The target is ribose 5-phosphate isomerase B from unclassified Candidatus Dependentiae.

Target sequence: MKKIKIAIGADHRGFLLKEFLMKQSREFVRWIDCGAFTEENSNYPVFAHAVCEKILRGEADMGVLLCGTGAGMAMAANRKPGIYAAVAWEGIIARRVRQEDFCNVLVLPADYLDEERVVDVVSEWRCAHLKNSERYALRRAMIDDEKMGE

Starting minibinder: MPQLTRDEIDAFLDRIYDVRRALRRQGRRPNNRRNQEIREALLETFLQLLERFVEIVENNPDKAADYEEVIQDMKEFYRLFRREERERRRQQ

Predicted structure:
């Protein structure tokens, strides 16, 4: 089985957990580090955009973003057509957003996760298979259509 | 032989996901007799659920293609976890 390519980005609050995650699951995951590269104070939209671009260009299959609460990263990522970002802090939530909402960018609230929990959340998300139900496909199409209506 | 909806099949599959999560968490625990017994019990449950799930999918052939990939991934997870468990026992 080929490794899945995951682009990963974090601001200063998520930096240490990002560095920790990149050492995990390397037999299954090829991590693409989009920064930050230091703990210096930084602006999270830069990293959200970098991760999203890796996905949209086909250079990564999925993405992970980390900041304090996760909310800002999700807002920034979701401005990009083709990106479906969700904040998750619990493994079952992460599994279900992948399965039901086709989440291709997992956003982690680094202020509220430790190393053990972050591994569980990422594993449940990346290892979940998309549910092939017409109702989920319809809901995704409705989300995309609102952007088209403008 | 009653046919199941996708929701019913998916609900059964969720039980397998839950045991896989428990196995993954347990695989990170120390290699002692208590944890070996817990991992063995979880592996037995996982295999039983997976075998039943294969039967469920076979009995719902109009939906079977949707579950082929997840079944193969679950079988591979089991194989790899069993290999890791054998390696742990050798190191005692």
């Amino acid at each position: 089985m080929k490794k899945i390519k995951i682009a990963i980005g974090a601001d200063h609050r998520g930096f240490l957990l990002k560095e920790f995650l990149m050492k995990q699951s390397r037999e299954f995951v090829r991590w693409i580090d989009c920064g930050a590269f230091t703990e210096e104070n930084s602006n999270y939209p830069v990293f959200a955009h970098a991760v999203c671009e890796k996905i949209l260009r086909g250079e990564a299959d999925m993405g992970v973003l980390l900041c304090g609460t996760g909310a800002g990263m999700a807002m920034a990522a979701n401005r990009k057509p083709g990106i479906y970002a969700a904040v998750a802090w619990e493994g079952i939530i992460a599994r279900r957003v992948r399965q039901e909402d086709f989440c291709n960018v997992l956003v982690l609230p680094a202020d509220y996760l430790d190393e053990e929990r972050v591994v569980d959340v990422v594993s449940e998300w990346r290892c979940a298979h998309l549910k092939n139900s017409e109702r989920y496909a319809l809901r995704r199409a409705m989300i995309d259509d609102e952007k088209m209506g403008e | 032989m009653p046919q199941l909806t996708r929701d019913e099949i998916d609900a059964f599959l969720d039980r397998i996901y839950d045991v896989r999560r428990a196995l993954r968490r347990q695989g990170r625990r120390p290699n002692n007799r208590r944890n070996q017994e817990i991992r063995e019990a979880l592996l037995e449950t996982f295999l039983q659920l997976l075998e039943r799930f294969v039967e469920i999918v076979e009995n719902n052939p109009d939906k079977a293609a949707d579950y082929e990939e997840v079944i193969q991934d679950m079988k591979e997870f089991y194989r790899l976890f069993r290999r890791e468990e054998r390696e742990r026992r050798r190191q005692q």

All structures and binding effects here are computed estimates that only experiments could confirm.

The first mutant, R21L, is computed to be flat for binding against the starting design, which remains the reference. On binder helix 1, R21 forms salt bridges with target E90 and D120. Leucine gives these up but still rests against target D120 and E124, while binder R20 and R28 gain bridges to E124 and D120, respectively. The gains may offset the losses.

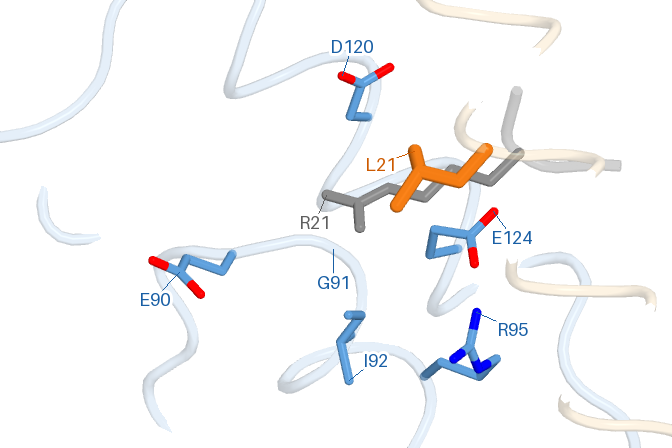
R21L near target E90, D120 and E124, with the old side chain gray, the new one orange and target residues blue. Here and below, any dashes link polar atoms that lie close in one sampled model; the text counts only contacts that most of the models share.

Compared with the reference, R24N+R25K is predicted to bind better. Binder R24 bridged to target E124 and R25 to target D120, whereas N24 only grazes target S123 and K25 lies against D120. Binder R21 adds contact with target I92. These contacts do not readily explain the gain, and neither mutation can be credited alone. The double mutant becomes the reference.

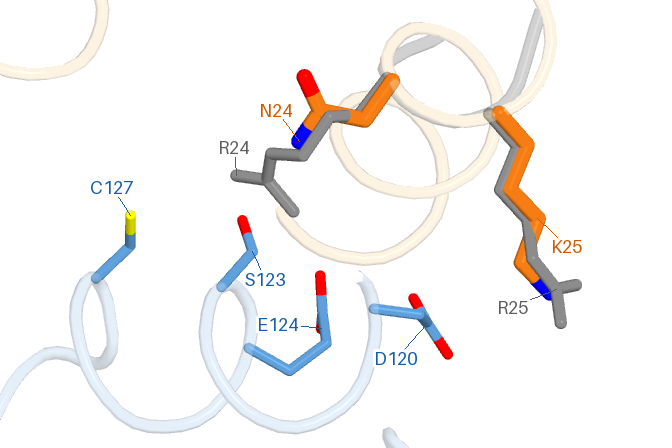
R24N+R25K beside target D120, S123 and E124.

With D10E+D66Q, the modelled grip on the target loosens sharply. In the reference, binder D10 sits against target K131, and D66, on helix 3, hydrogen-bonds to target N132. The mutant cannot be placed reliably on the target. Both side chains grow longer, which may spoil the fit along this loop, but their effects cannot be separated.

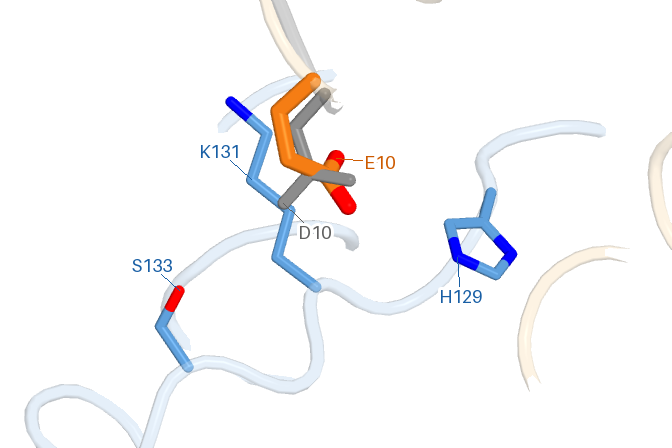
D10E laid onto the reference pose, near target H129, K131 and S133.

R21Y+R28H computes as negative for binding relative to the reference. Tyrosine keeps the packing against target G91, I92 and E124 but lacks the charge to bridge to E90 and D120. Binder H28 meets target E116 and hydrogen-bonds to D120, where arginine made only glancing contacts, and binder K25 gains a bridge to D120. Either mutation could be responsible for the decline.

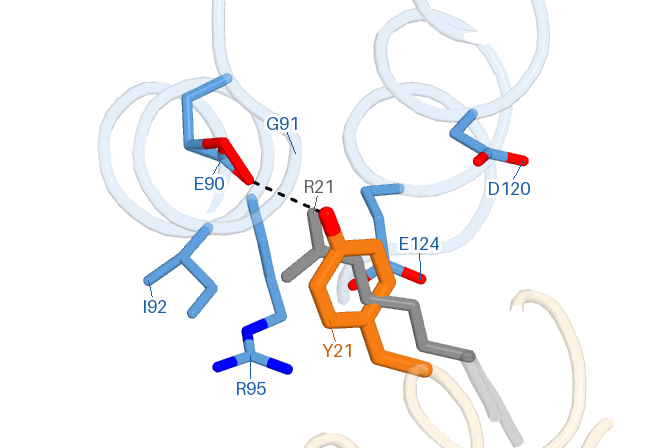
R21Y among target E90, G91, I92, D120 and E124.

Set against the reference, R21H comes out worse in the prediction. Histidine touches target D120 and hydrogen-bonds to E124, and binder R28 picks up a bridge to D120. These apparently fail to make up for arginine's salt bridges and its reach to target G91 and I92.

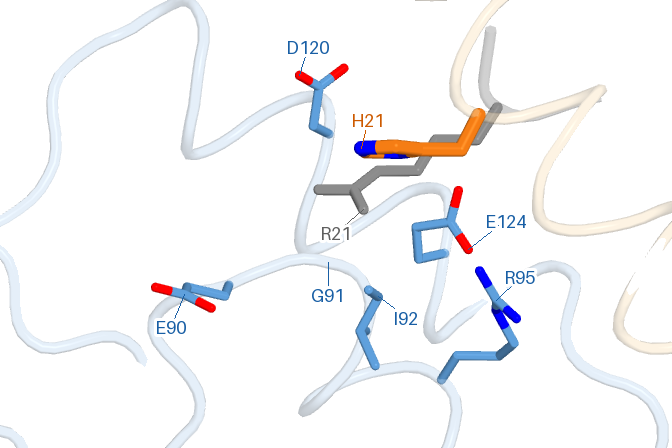
R21H facing target E90, D120 and E124.

The predicted hold of the Y17L mutant weakens greatly, and no dependable bound arrangement emerges. Binder Y17, on helix 1, nestles against target R95, A128 and H129 and hydrogen-bonds to the backbone of C127 and H129. Leucine has neither the broad ring nor the hydroxyl, so it probably sacrifices packing and polar anchoring together.

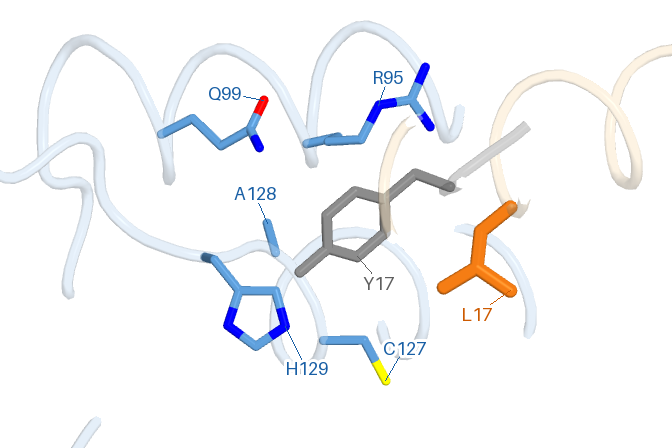
Y17L beside target R95, C127, A128 and H129.

For R21N, the computed effect on binding is strongly negative. The position of the binder becomes uncertain, so there are no new contacts to interpret. Short, neutral and polar, asparagine likely supplies neither arginine's pairing with target E90 and D120 nor much nonpolar surface for packing.

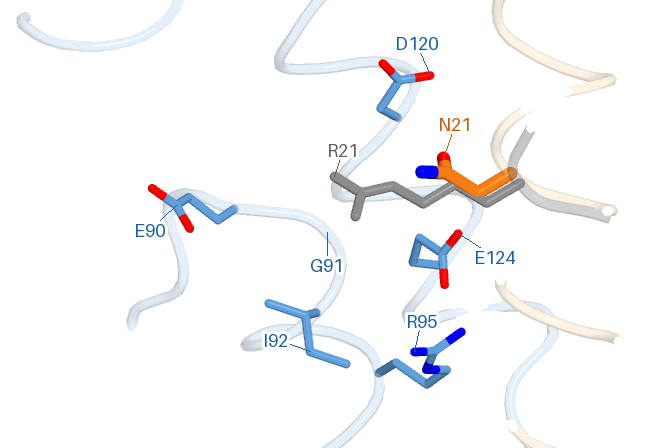
R21N near target E90, I92, D120 and E124.

D10Y is predicted to fare far worse than the reference, with no well-defined complex. It replaces the small acid next to target K131 with a bulky, neutral ring. Together with the earlier mutant containing D10E, this suggests that space beside the loop is limited, although the lost charge may also matter here.

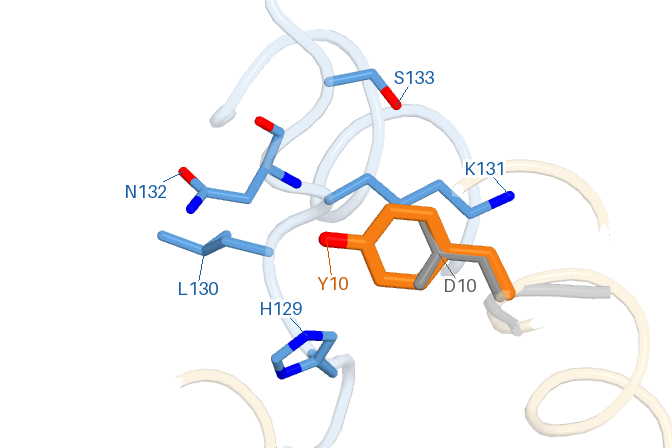
D10Y superimposed on the reference pose, beside the target loop from H129 to S133.

In the D18L mutant, the expected grip slackens severely, and the model finds no convincing placement. Binder D18 forms a salt bridge from helix 1 to target R95. Leucine is similar in shape but has no carboxylate, which points to the charge pair as an important anchor.

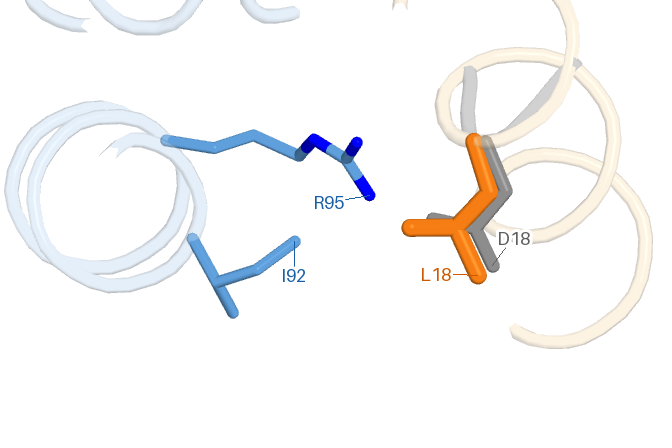
D18L laid onto the reference pose, near target I92 and R95.

Computed against the reference, V70R is heavily unfavorable for binding. Valine on binder helix 3 offers a compact nonpolar surface to target H129. Arginine may be too long and too polar for that spot, though without a trustworthy bound structure this remains an inference.

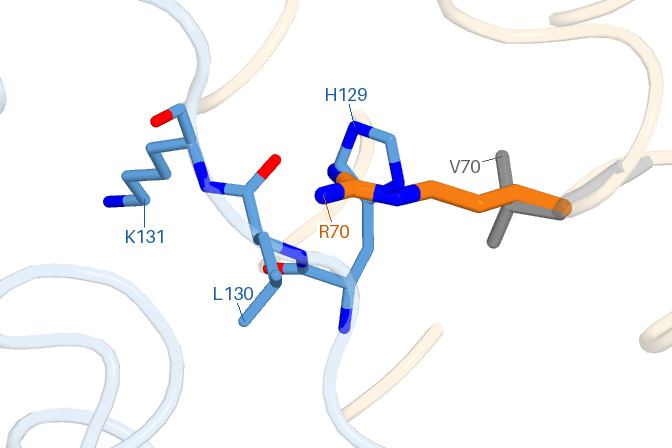
V70R overlaid on the reference pose, near target H129, L130 and K131.

V70I ranks below the reference in predicted binding. Isoleucine still leans on target H129, which gains hydrogen bonds from binder Y17 and D73. However, binder L13 loses its contact with H129, D14 its hydrogen bond to target Q99, and Y17 its bond to the target C127 backbone. One extra carbon seems enough to rearrange the neighborhood.

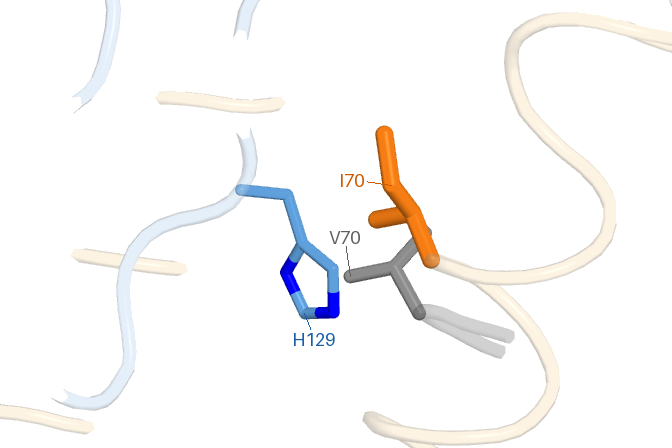
V70I next to target H129.

When R21L is added to the N24/K25 reference, the modelled grip tightens. Leucine again trades arginine's salt bridges for packing on target D120 and E124. Binder R20 gains a hydrogen bond to target S123 and a bridge to E124, and binder R28 bridges to target E116. A compact nonpolar residue may pack well while leaving the target's acids to neighboring arginines. The same mutation was neutral alongside R24 and R25, so its value depends on the background. This mutant becomes the reference.

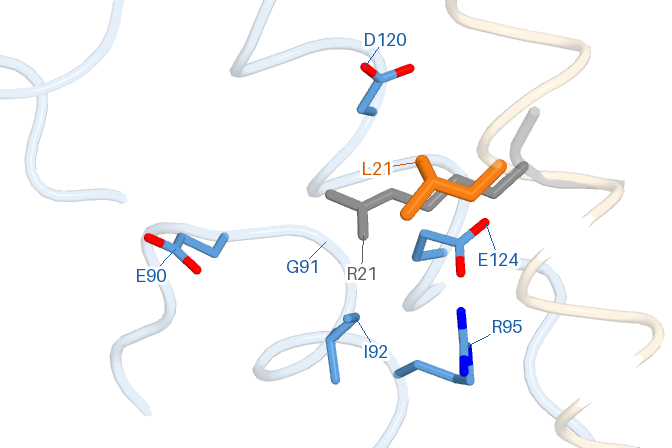
R21L with target E90, G91, D120 and E124.

R6Y is computed to be positive for binding against this new reference. Near the start of binder helix 1, arginine only brushed target N132 and S133, whereas tyrosine settles against N132. The ring plausibly offers the loop a firmer surface than a flexible charged chain does. Y6 is carried forward into the reference.

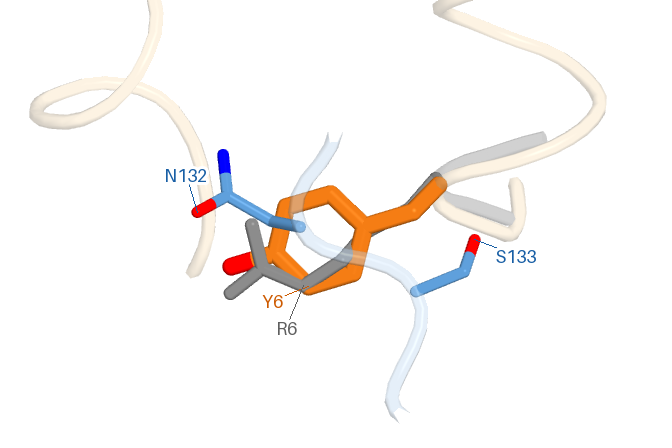
R6Y alongside target N132 and S133.

D14E and the reference are predicted to be about equivalent, so D14 stays. This helix 1 aspartate hydrogen-bonds to target Q99 and bridges to K131. Glutamate keeps the Q99 bond and bridges to target R95 instead, apparently exchanging one basic partner for another at little cost.

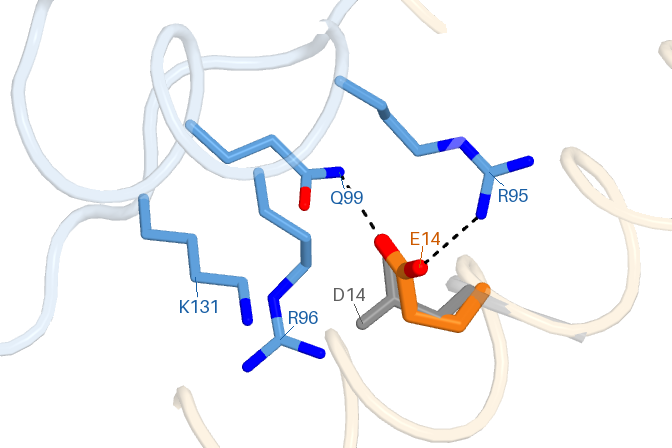
D14E among target R95, Q99 and K131.

With D14G, the computed hold on the target becomes much looser. Glycine loses the links to target Q99 and K131 and scarcely reaches R95. Given the tolerance for glutamate, an acidic group seems to matter more than its exact reach. Glycine may also destabilize the binder's helix.

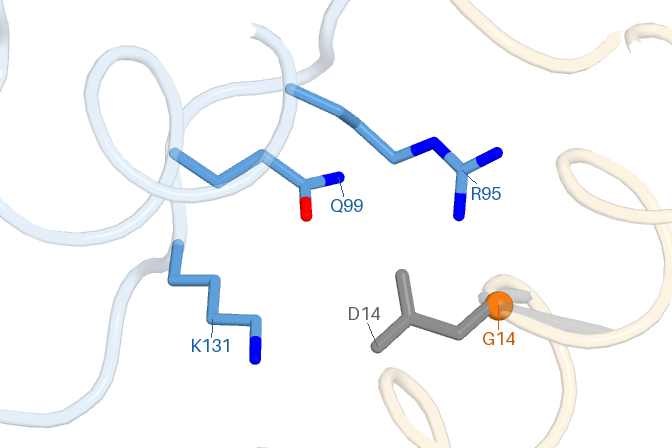
D14G near target R95, Q99 and K131.

For L13N+Y67Q, the calculated effect is strongly negative for binding. Binder L13 on helix 1 and Y67 on helix 3 both press against target H129. In the mutant, N13 turns to target Q99 and K131, and Q67 has no consistent partner. Binder D10 gains bridges to target K131 and R135, but Y6 shifts from target N132 to S133, and binder D7 and D14 lose hydrogen bonds. Stripping the packing around H129 is a likely cause, though neither mutation is tested alone.

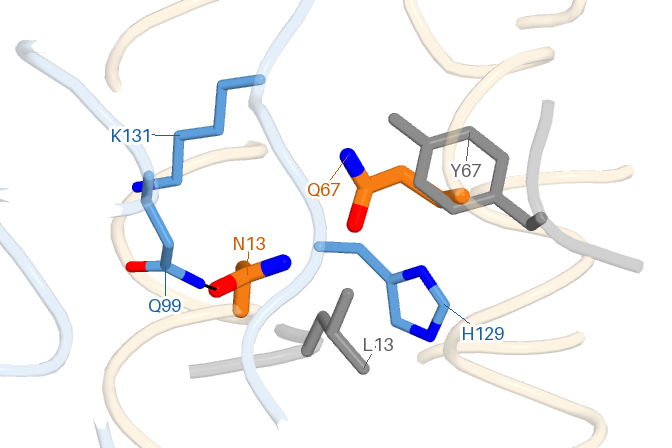
L13N+Y67Q around target Q99, H129 and K131.

The best design overall is R6Y+R21L+R24N+R25K. It is predicted to bind far better than the starting design, with a confidently modelled interface.

Final sequence: MPQLTYDEIDAFLDRIYDVRLALNKQGRRPNNRRNQEIREALLETFLQLLERFVEIVENNPDKAADYEEVIQDMKEFYRLFRREERERRRQQ

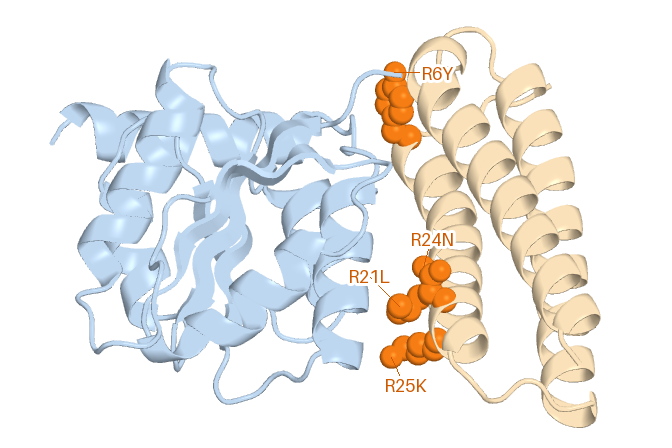
The final complex, with the target pale blue, the binder pale orange and the side chains that differ from the start as orange spheres.

For this target, the predictions favor a binder that surrounds target H129 with closely fitted aromatic and nonpolar side chains. Binder Y17 supplies a ring and hydrogen bonds to the target backbone, V70 supplies a small nonpolar contact, and L13 and Y67 are best kept as a pair. Along the same target loop, tyrosine is favored at binder position 6 and aspartate at 10. Acids suit the nearby basic residues: binder D18 for target R95, and either aspartate or glutamate at binder position 14.

Opposite the acidic target helix bearing E116, D120 and E124, the favored binder combination is L21 with N24 and K25, leaving R20 and R28 to form the salt bridges. The predictions argue against histidine or asparagine at binder position 21, larger residues at 10 or 70, leucine at 17, and removing the acid at 14 or 18.